# A nanobody against a Bacteroidota XRE family regulator

The binder covered a largely helical surface of an XRE family transcriptional regulator from Bacteroidota. The site ran from the target's N-terminal helix, across a loop bearing histidine and phenylalanine, to a lysine- and asparagine-bearing helix end and the loop beyond it. The binder was a 122-residue nanobody (VHH), numbered here sequentially rather than by an antibody scheme. All structures and binding effects were computed and would need confirming by experiment.

Target sequence: MDIQMEIFLKLLETVHFNQSEFARIVGKPPERVSEWKNGKHLPSFKQLLVMADKLGYNLNVELVKQRKIKKA

Starting nanobody: QVQLQESGGGLVQPGGSLTLSCAASGYWSRILVIGWFRQAPGKENEGVAAINKRLGTLTYADSVKGRFTISRDNAKDTVYLRMNSLKPEDTAIYYCASLAYDTRLGRNRDYWGQGTQVTVSS

Backbone model:
């Protein structure tokens, strides 16, 4: 799953997946929210930050070092 | 192919309890989110409780926190809503709904049950 979709679903979870309430709070048309839900389009990171802010949340991003797997 | 079948609605007195069931036969593994919505007469549809299956997190509307519990039985492809301390304002049609990946469309899609009536009155 794309990270943008994962973040979007977490944001939608804050209003208990009520799409109409979500659209109203973040100031987007309901059609746009439907397109994000079905994966036709993904919100940009800038859009995710703005929507999180309108919902009362901060988005924090961290880099976590991956474990390297090498043939011995 | 995809079906949501709700059951467990009915008439109950204030303070009573009911448990709703929703069987999601045929696509359980493709479900991203599954939960319950309700619609009272003359009111907008509202989210009640849901499970994010990928993350394992649960969410509840503030109006039902502490009284309702959502749970799942993965062996039966079923989600439950246990409703305790029911109030007249809980009277509504309750819908099971899911967001799931549809392999034929190649994208996510909403699936809704037909609804089950819960009536809380003396």
């Amino acid at each position: 799953m794309d990270i943008q979709m994962e973040i979007f679903l977490k944001l939608l979870e804050t209003v208990h997946f009520n799409q109409s309430e979500f659209a109203r709070i973040v100031g987007k048309p309901p059609e746009r929210v439907s397109e994000w839900k079905n994966g036709k389009h993904l919100p940009s990171f800038k859009q995710l930050l703005v929507m999180a802010d309108k919902l009362g949340y901060n988005l924090n991003v961290e880099l976590v070092k991956q474990r390297k797997i090498k043939k011995a | 192919q995809v079906q949501l079948q709700e059951s467990g609605g009915g008439l109950v007195q204030p303070g009573g309890s009911l448990t709703l069931s929703c069987a999601a036969s045929g696509y359980w593994s493709r479900i991203l989110v599954i939960g319950w919505f309700r619609q009272a007469p003359g009111k907008e549809n509202e989210g009640v409780a849901a499970i994010n299956k990928r993350l394992g997190t649960l969410t509840y509307a503030d109006s039902v926190k502490g009284r309702f519990t959502i749970s799942r039985d993965n062996a039966k492809d079923t989600v439950y809503l246990r409703m305790n301390s029911l109030k007249p304002e809980d009277t509504a049609i309750y819908y099971c709904a899911s967001l799931a990946y549809d392999t034929r469309l190649g994208r996510n899609r909403d699936y809704w049950g037909q609804g089950t009536q819960v009536t809380v009155s003396s």

Each mutant was made from, and compared with, the running best, which at first was the starting nanobody.

## CDR1 and the loops flanking the site

V33I lengthened a CDR1 valine that rested against target Phe17. The predicted effect was negative, and valine stayed. Isoleucine still reached Phe17, but binder Leu55 lost target Lys10, and binder Thr59 lost its hydrogen bond to the backbone of target Glu13. The extra methyl group may have nudged CDR2 aside without adding a contact of its own.

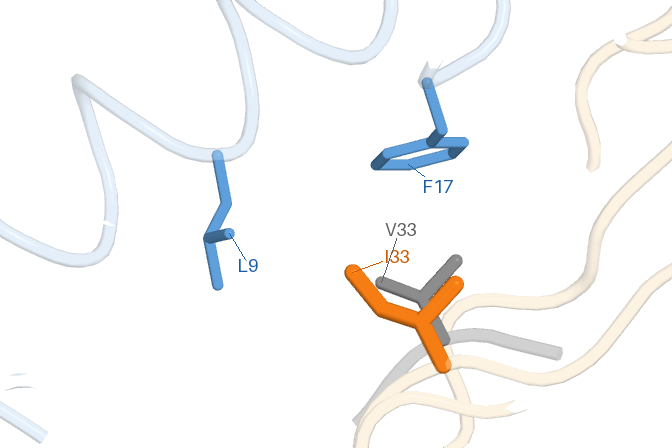
V33I beside target Leu9 and Phe17, with the old side chain in gray, the new one in orange and target residues in blue. These views use one predicted model apiece and draw its polar contacts as dashes; a bond that most other predictions lack is treated as absent in the text.

L58I and R107Y were made together. Leu58 in CDR2 only grazed target Glu13, while Arg107 in CDR3 lay against target Asn38. The pair was predicted to boost binding and became the running best. Ile58 remained peripheral, and Tyr107 contacted both Asn38 and target Lys40. A neutral ring plausibly suits a lysine neighbor better than a positive arginine does, although the two mutations were not tested separately.

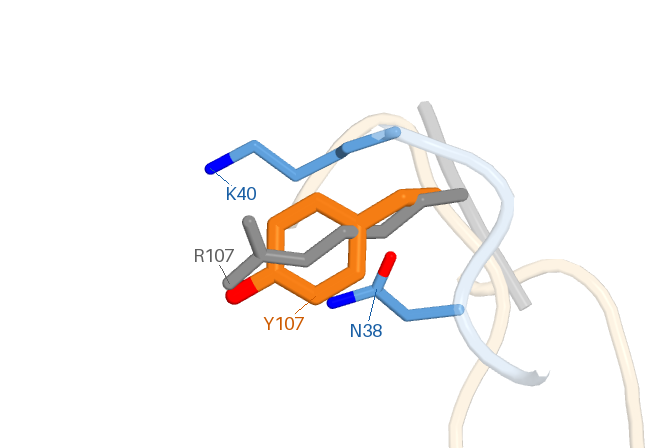
R107Y with target Asn38 and Lys40.

R30N in CDR1 and G56N in CDR2 replaced residues that had no lasting contact with the target. The calculation favored this mutant, and both mutations were carried forward. Neither asparagine engaged the target, but the backbone of binder Gly47 gained a hydrogen bond to target Asn18. Any benefit was probably indirect, perhaps through loop shape.

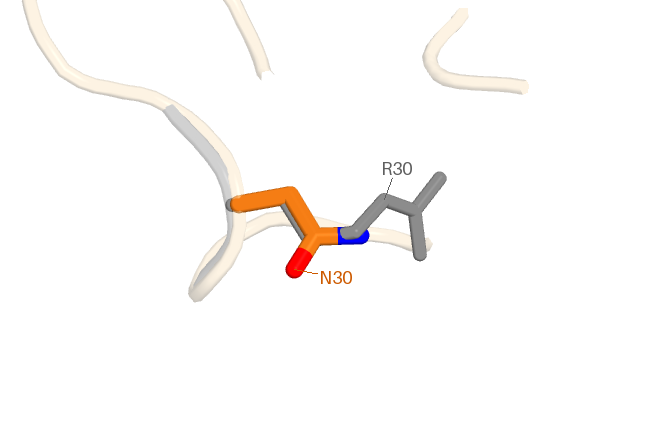
R30N, with no target residue near enough to be drawn.

## CDR3 at the helix end, and its CDR2 partners

N52T altered a CDR2 residue that brushed target Leu9 and Glu13, and D110Y replaced the CDR3 aspartate that formed a salt bridge with target Lys37. Together they were predicted to be severely damaging and were dropped. No reliable bound arrangement emerged. Losing the charge pair was a likely cause, though N52T may have contributed.

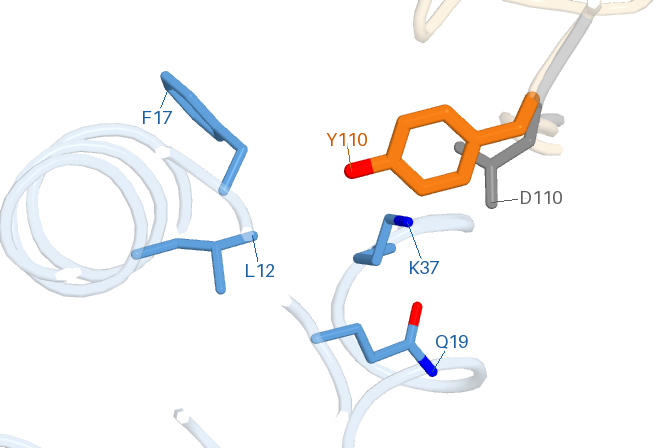
D110Y laid onto the earlier design's pose, near target Leu12, Phe17, Gln19 and Lys37.

The next mutant combined L55I, at a leucine touching target Glu6 and Lys10, with Y107F, at the tyrosine covering target Asn38 and Lys40. It was strongly disfavored by the calculation. Ile55 kept only Lys10, while Phe107 retained both partners. The altered branching or the missing hydroxyl could have mattered, but these small contact changes did not explain so large a drop.

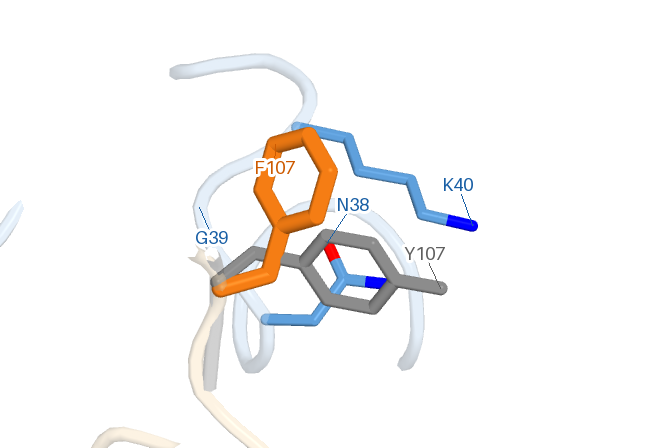
Y107F next to target Asn38, Gly39 and Lys40.

D110Q, on its own, swapped the acidic partner of target Lys37 for a longer, neutral amide. This was predicted to diminish binding, so the aspartate stayed. Gln110 hydrogen-bonded to Lys37, and binder Leu32 lost contact with target Met1. A neutral hydrogen bond apparently could not replace the attraction between opposite charges.

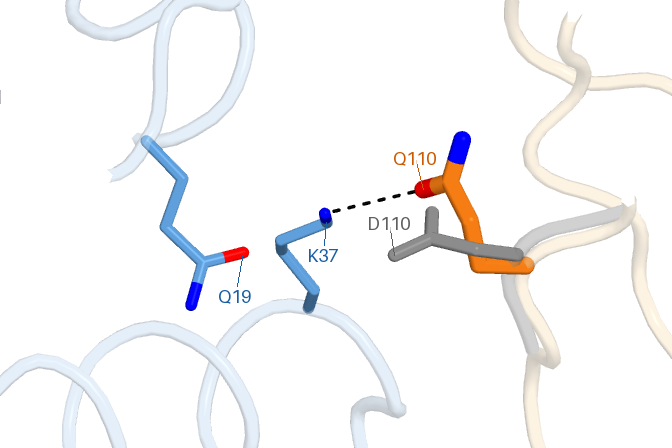
D110Q with target Gln19 and Lys37.

N108L and D110N changed neighboring parts of CDR3. Asn108 had hydrogen-bonded to the backbone of target Lys37 and lay against target Asn38, with a backbone-to-backbone bond there as well; Asp110 supplied the salt bridge to Lys37. The predicted effect was sharply negative, and the mutant could not be placed with confidence. A leucine side chain cannot hydrogen-bond and asparagine carries no charge, so either loss may have loosened the loop's hold.

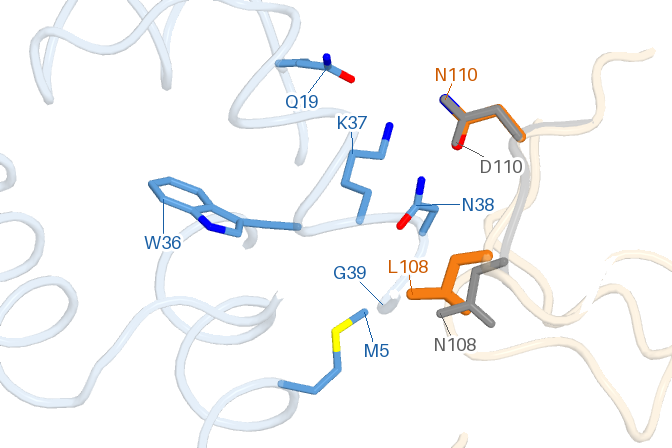
N108L and D110N superposed on the earlier design's pose, with target residues including Gln19, Trp36, Lys37 and Asn38.

R104E reversed the charge of a CDR3 residue that made no persistent target contact. It was predicted to be tolerated, with essentially no change, and the running best kept its arginine. Glu104 likewise stayed clear of the target, which probably explains why its charge mattered so little.

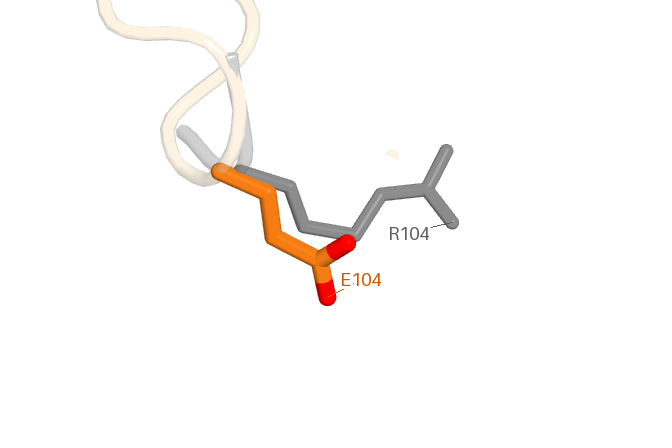
R104E, with no target residue close enough to appear.

## Polar contacts and packing around target Glu13 and Lys37

T57I replaced the CDR2 threonine that hydrogen-bonded to target Glu13. The calculation heavily disfavored it and gave no dependable pose. Isoleucine shares threonine's branching but lacks its hydroxyl, so it probably left the glutamate facing a nonpolar group in place of a hydrogen-bond donor.

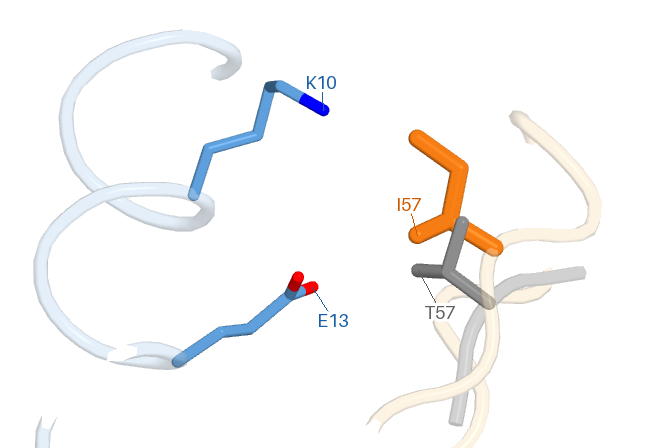
T57I near target Lys10 and Glu13.

Y107W enlarged the ring lying on target Asn38 and Lys40. The mutation was predicted to be damaging and was not kept. Tryptophan touched the same residues, so the contacts gave no clear reason; its bulk or its lack of a hydroxyl may have suited this polar edge less well.

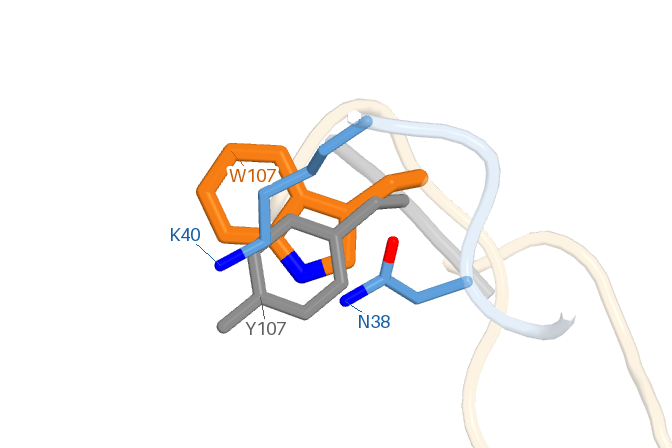
Y107W against target Asn38 and Lys40.

N52F put a ring at the position that skimmed target Leu9 and Glu13, while L99V shortened the CDR3 leucine packed against target Lys37. This mutant was predicted to diminish binding greatly, and its placement was uncertain. Phenylalanine may have crowded the helix, or valine may have fallen short of the lysine; the pairing left the two possibilities unresolved.

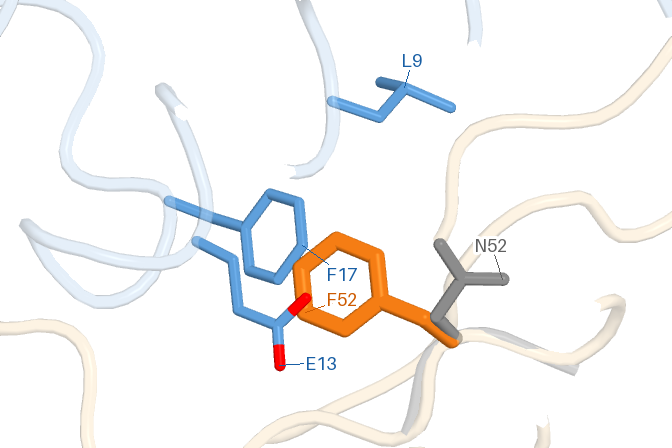
N52F laid over the earlier design's pose, with target Leu9, Glu13 and Phe17.

L99D placed an acid where leucine had leaned on target Lys37. The predicted effect was strongly negative, with no trustworthy model of the complex. Although an acid near a lysine sounds attractive, Leu99 probably served as nonpolar packing for the lysine's hydrocarbon stem. Burying a carboxylate there would be costly.

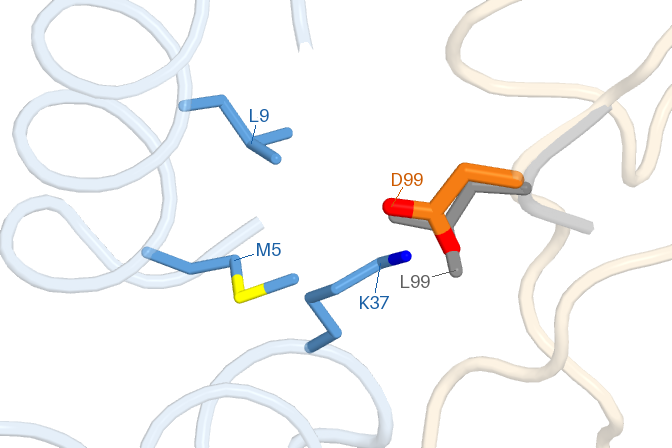
L99D overlaid on the earlier design's pose, near target Met5, Leu9 and Lys37.

D110W exchanged the salt-bridging partner of target Lys37 for a large aromatic residue. It was predicted to be highly damaging, and no convincing pose was found. As with glutamine the charge was gone, and the added bulk may have made matters worse.

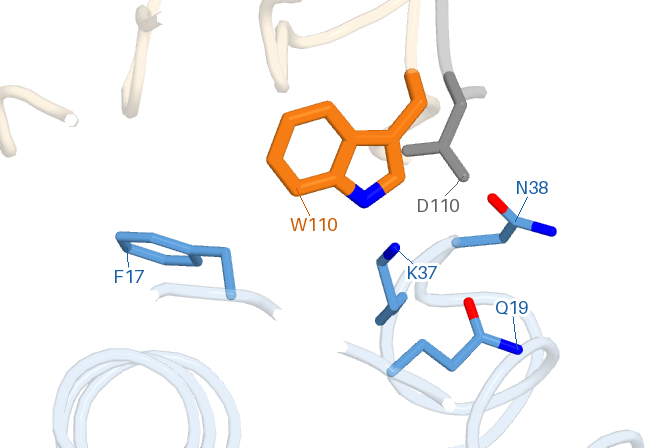
D110W among target Phe17, Gln19, Lys37 and Asn38.

T57D changed the hydrogen-bond donor to target Glu13, and came with Y107F at the ring on target Asn38 and Lys40. The pair was markedly disfavored by the calculation. Asp57 formed a salt bridge with target Lys10 but sat near the like-charged Glu13, while Phe107 kept the tyrosine's contacts. Binder Ala61 gained contact with target His16, but the Gly47 bond to target Asn18 and the Leu55 contact with target Glu6 disappeared. Repulsion may have outweighed the new salt bridge, though Y107F could share the blame.

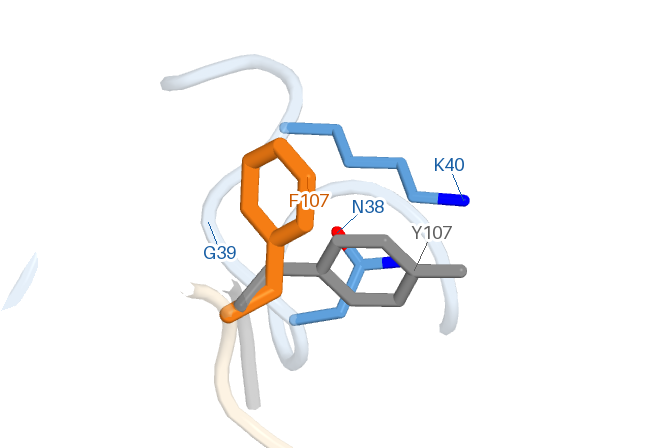
Y107F with target Asn38, Gly39 and Lys40.

Y107L removed the ring over target Asn38 and Lys40, and D110G removed the side chain paired with target Lys37. Binding was predicted to diminish steeply, and the mutant had no well-defined position on the target. The result fitted a need for the acid at binder position 110, although the lost ring and glycine's flexibility could also have contributed.

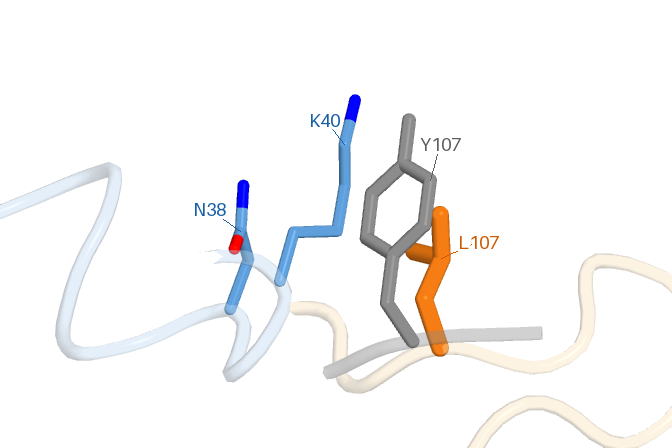
Y107L placed on the earlier design's pose, beside target Asn38 and Lys40.

L99I reshaped the leucine against target Lys37 and was paired with Y107F at the contact with target Asn38 and Lys40. These conservative mutations were predicted to be very damaging. Ile99 still touched Lys37, but Phe107 now reached only Lys40. Branching nearer the backbone may have shifted CDR3. Y107F was also common to several poor mutants, hinting at a role for the hydroxyl, but it was never tested alone.

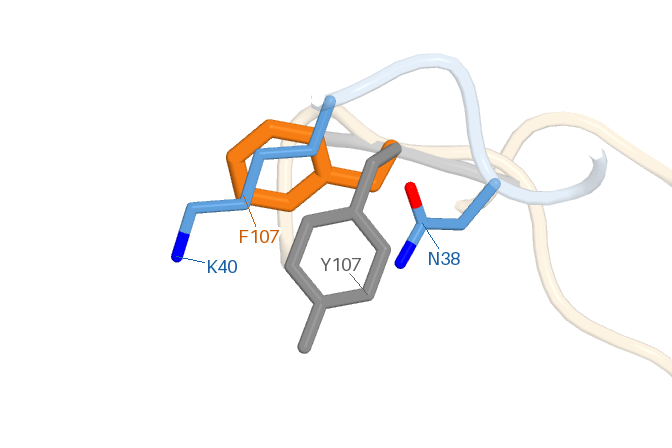
Y107F alongside target Asn38 and Lys40.

## CDR1 beside target Phe17

V33Y introduced a large aromatic residue where valine had touched target Phe17. It was predicted to be advantageous and became the running best. Tyr33 packed against target Leu9 and Phe17 and hydrogen-bonded to target Lys37. Binder Leu32 also gained Leu9, and binder Asn52 now hydrogen-bonded to target Glu13 and touched Phe17, although the Gly47 bond to target Asn18 was lost. Unlike isoleucine, tyrosine apparently had the reach and the polar tip to link the nonpolar patch to the lysine.

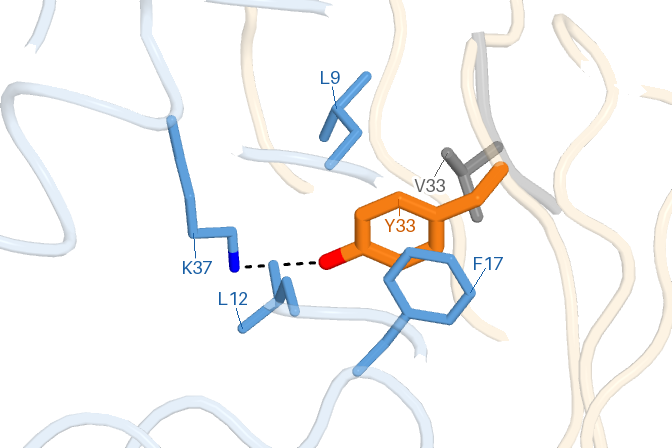
V33Y with target Leu9, Leu12, Phe17 and Lys37.

## What this target wants from a binder

The best design overall carried R30N, V33Y, G56N, L58I and R107Y. It was predicted to bind far better than the starting nanobody, with moderate confidence in the modelled interface.

Final nanobody: QVQLQESGGGLVQPGGSLTLSCAASGYWSNILYIGWFRQAPGKENEGVAAINKRLNTITYADSVKGRFTISRDNAKDTVYLRMNSLKPEDTAIYYCASLAYDTRLGYNRDYWGQGTQVTVSS

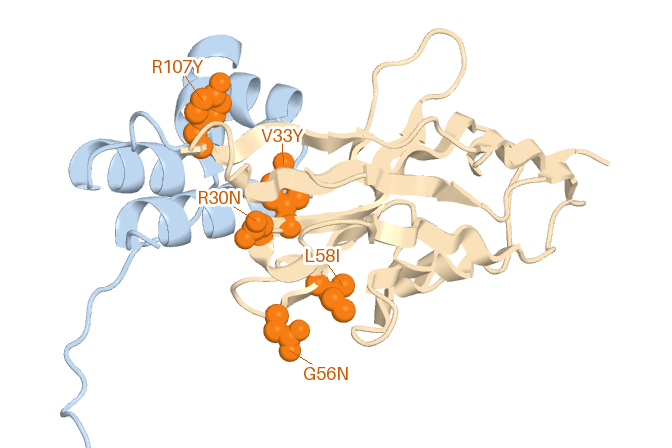
The final complex, with the target in pale blue, the binder in pale orange and side chains that differ from the start as orange spheres.

The predictions favored covering target Leu9 and Phe17 with a tyrosine at binder position 33, with binder Phe37 and Ala50 also packing on Phe17. Around target Lys37, they favored an acid at binder position 110, leucine at 99 and the hydrogen bonds of Asn108, though the last was only changed alongside another mutation. Tyrosine at binder position 107 was the preferred cover for target Asn38 and Lys40.

Target Glu13 appeared to suit neutral hydrogen-bond donors, supplied by binder Thr57 and Asn52. Binder Thr59 and Tyr60 bonded to target His16, and binder Glu44 paired with target Arg24, but these positions went untested.

The calculations argued against removing the charge at binder position 110, putting an acid at 99, using isoleucine at 33 or 57, or enlarging 107 to tryptophan. An acid at 57, next to target Glu13, also looked unpromising, though it was tried only in combination.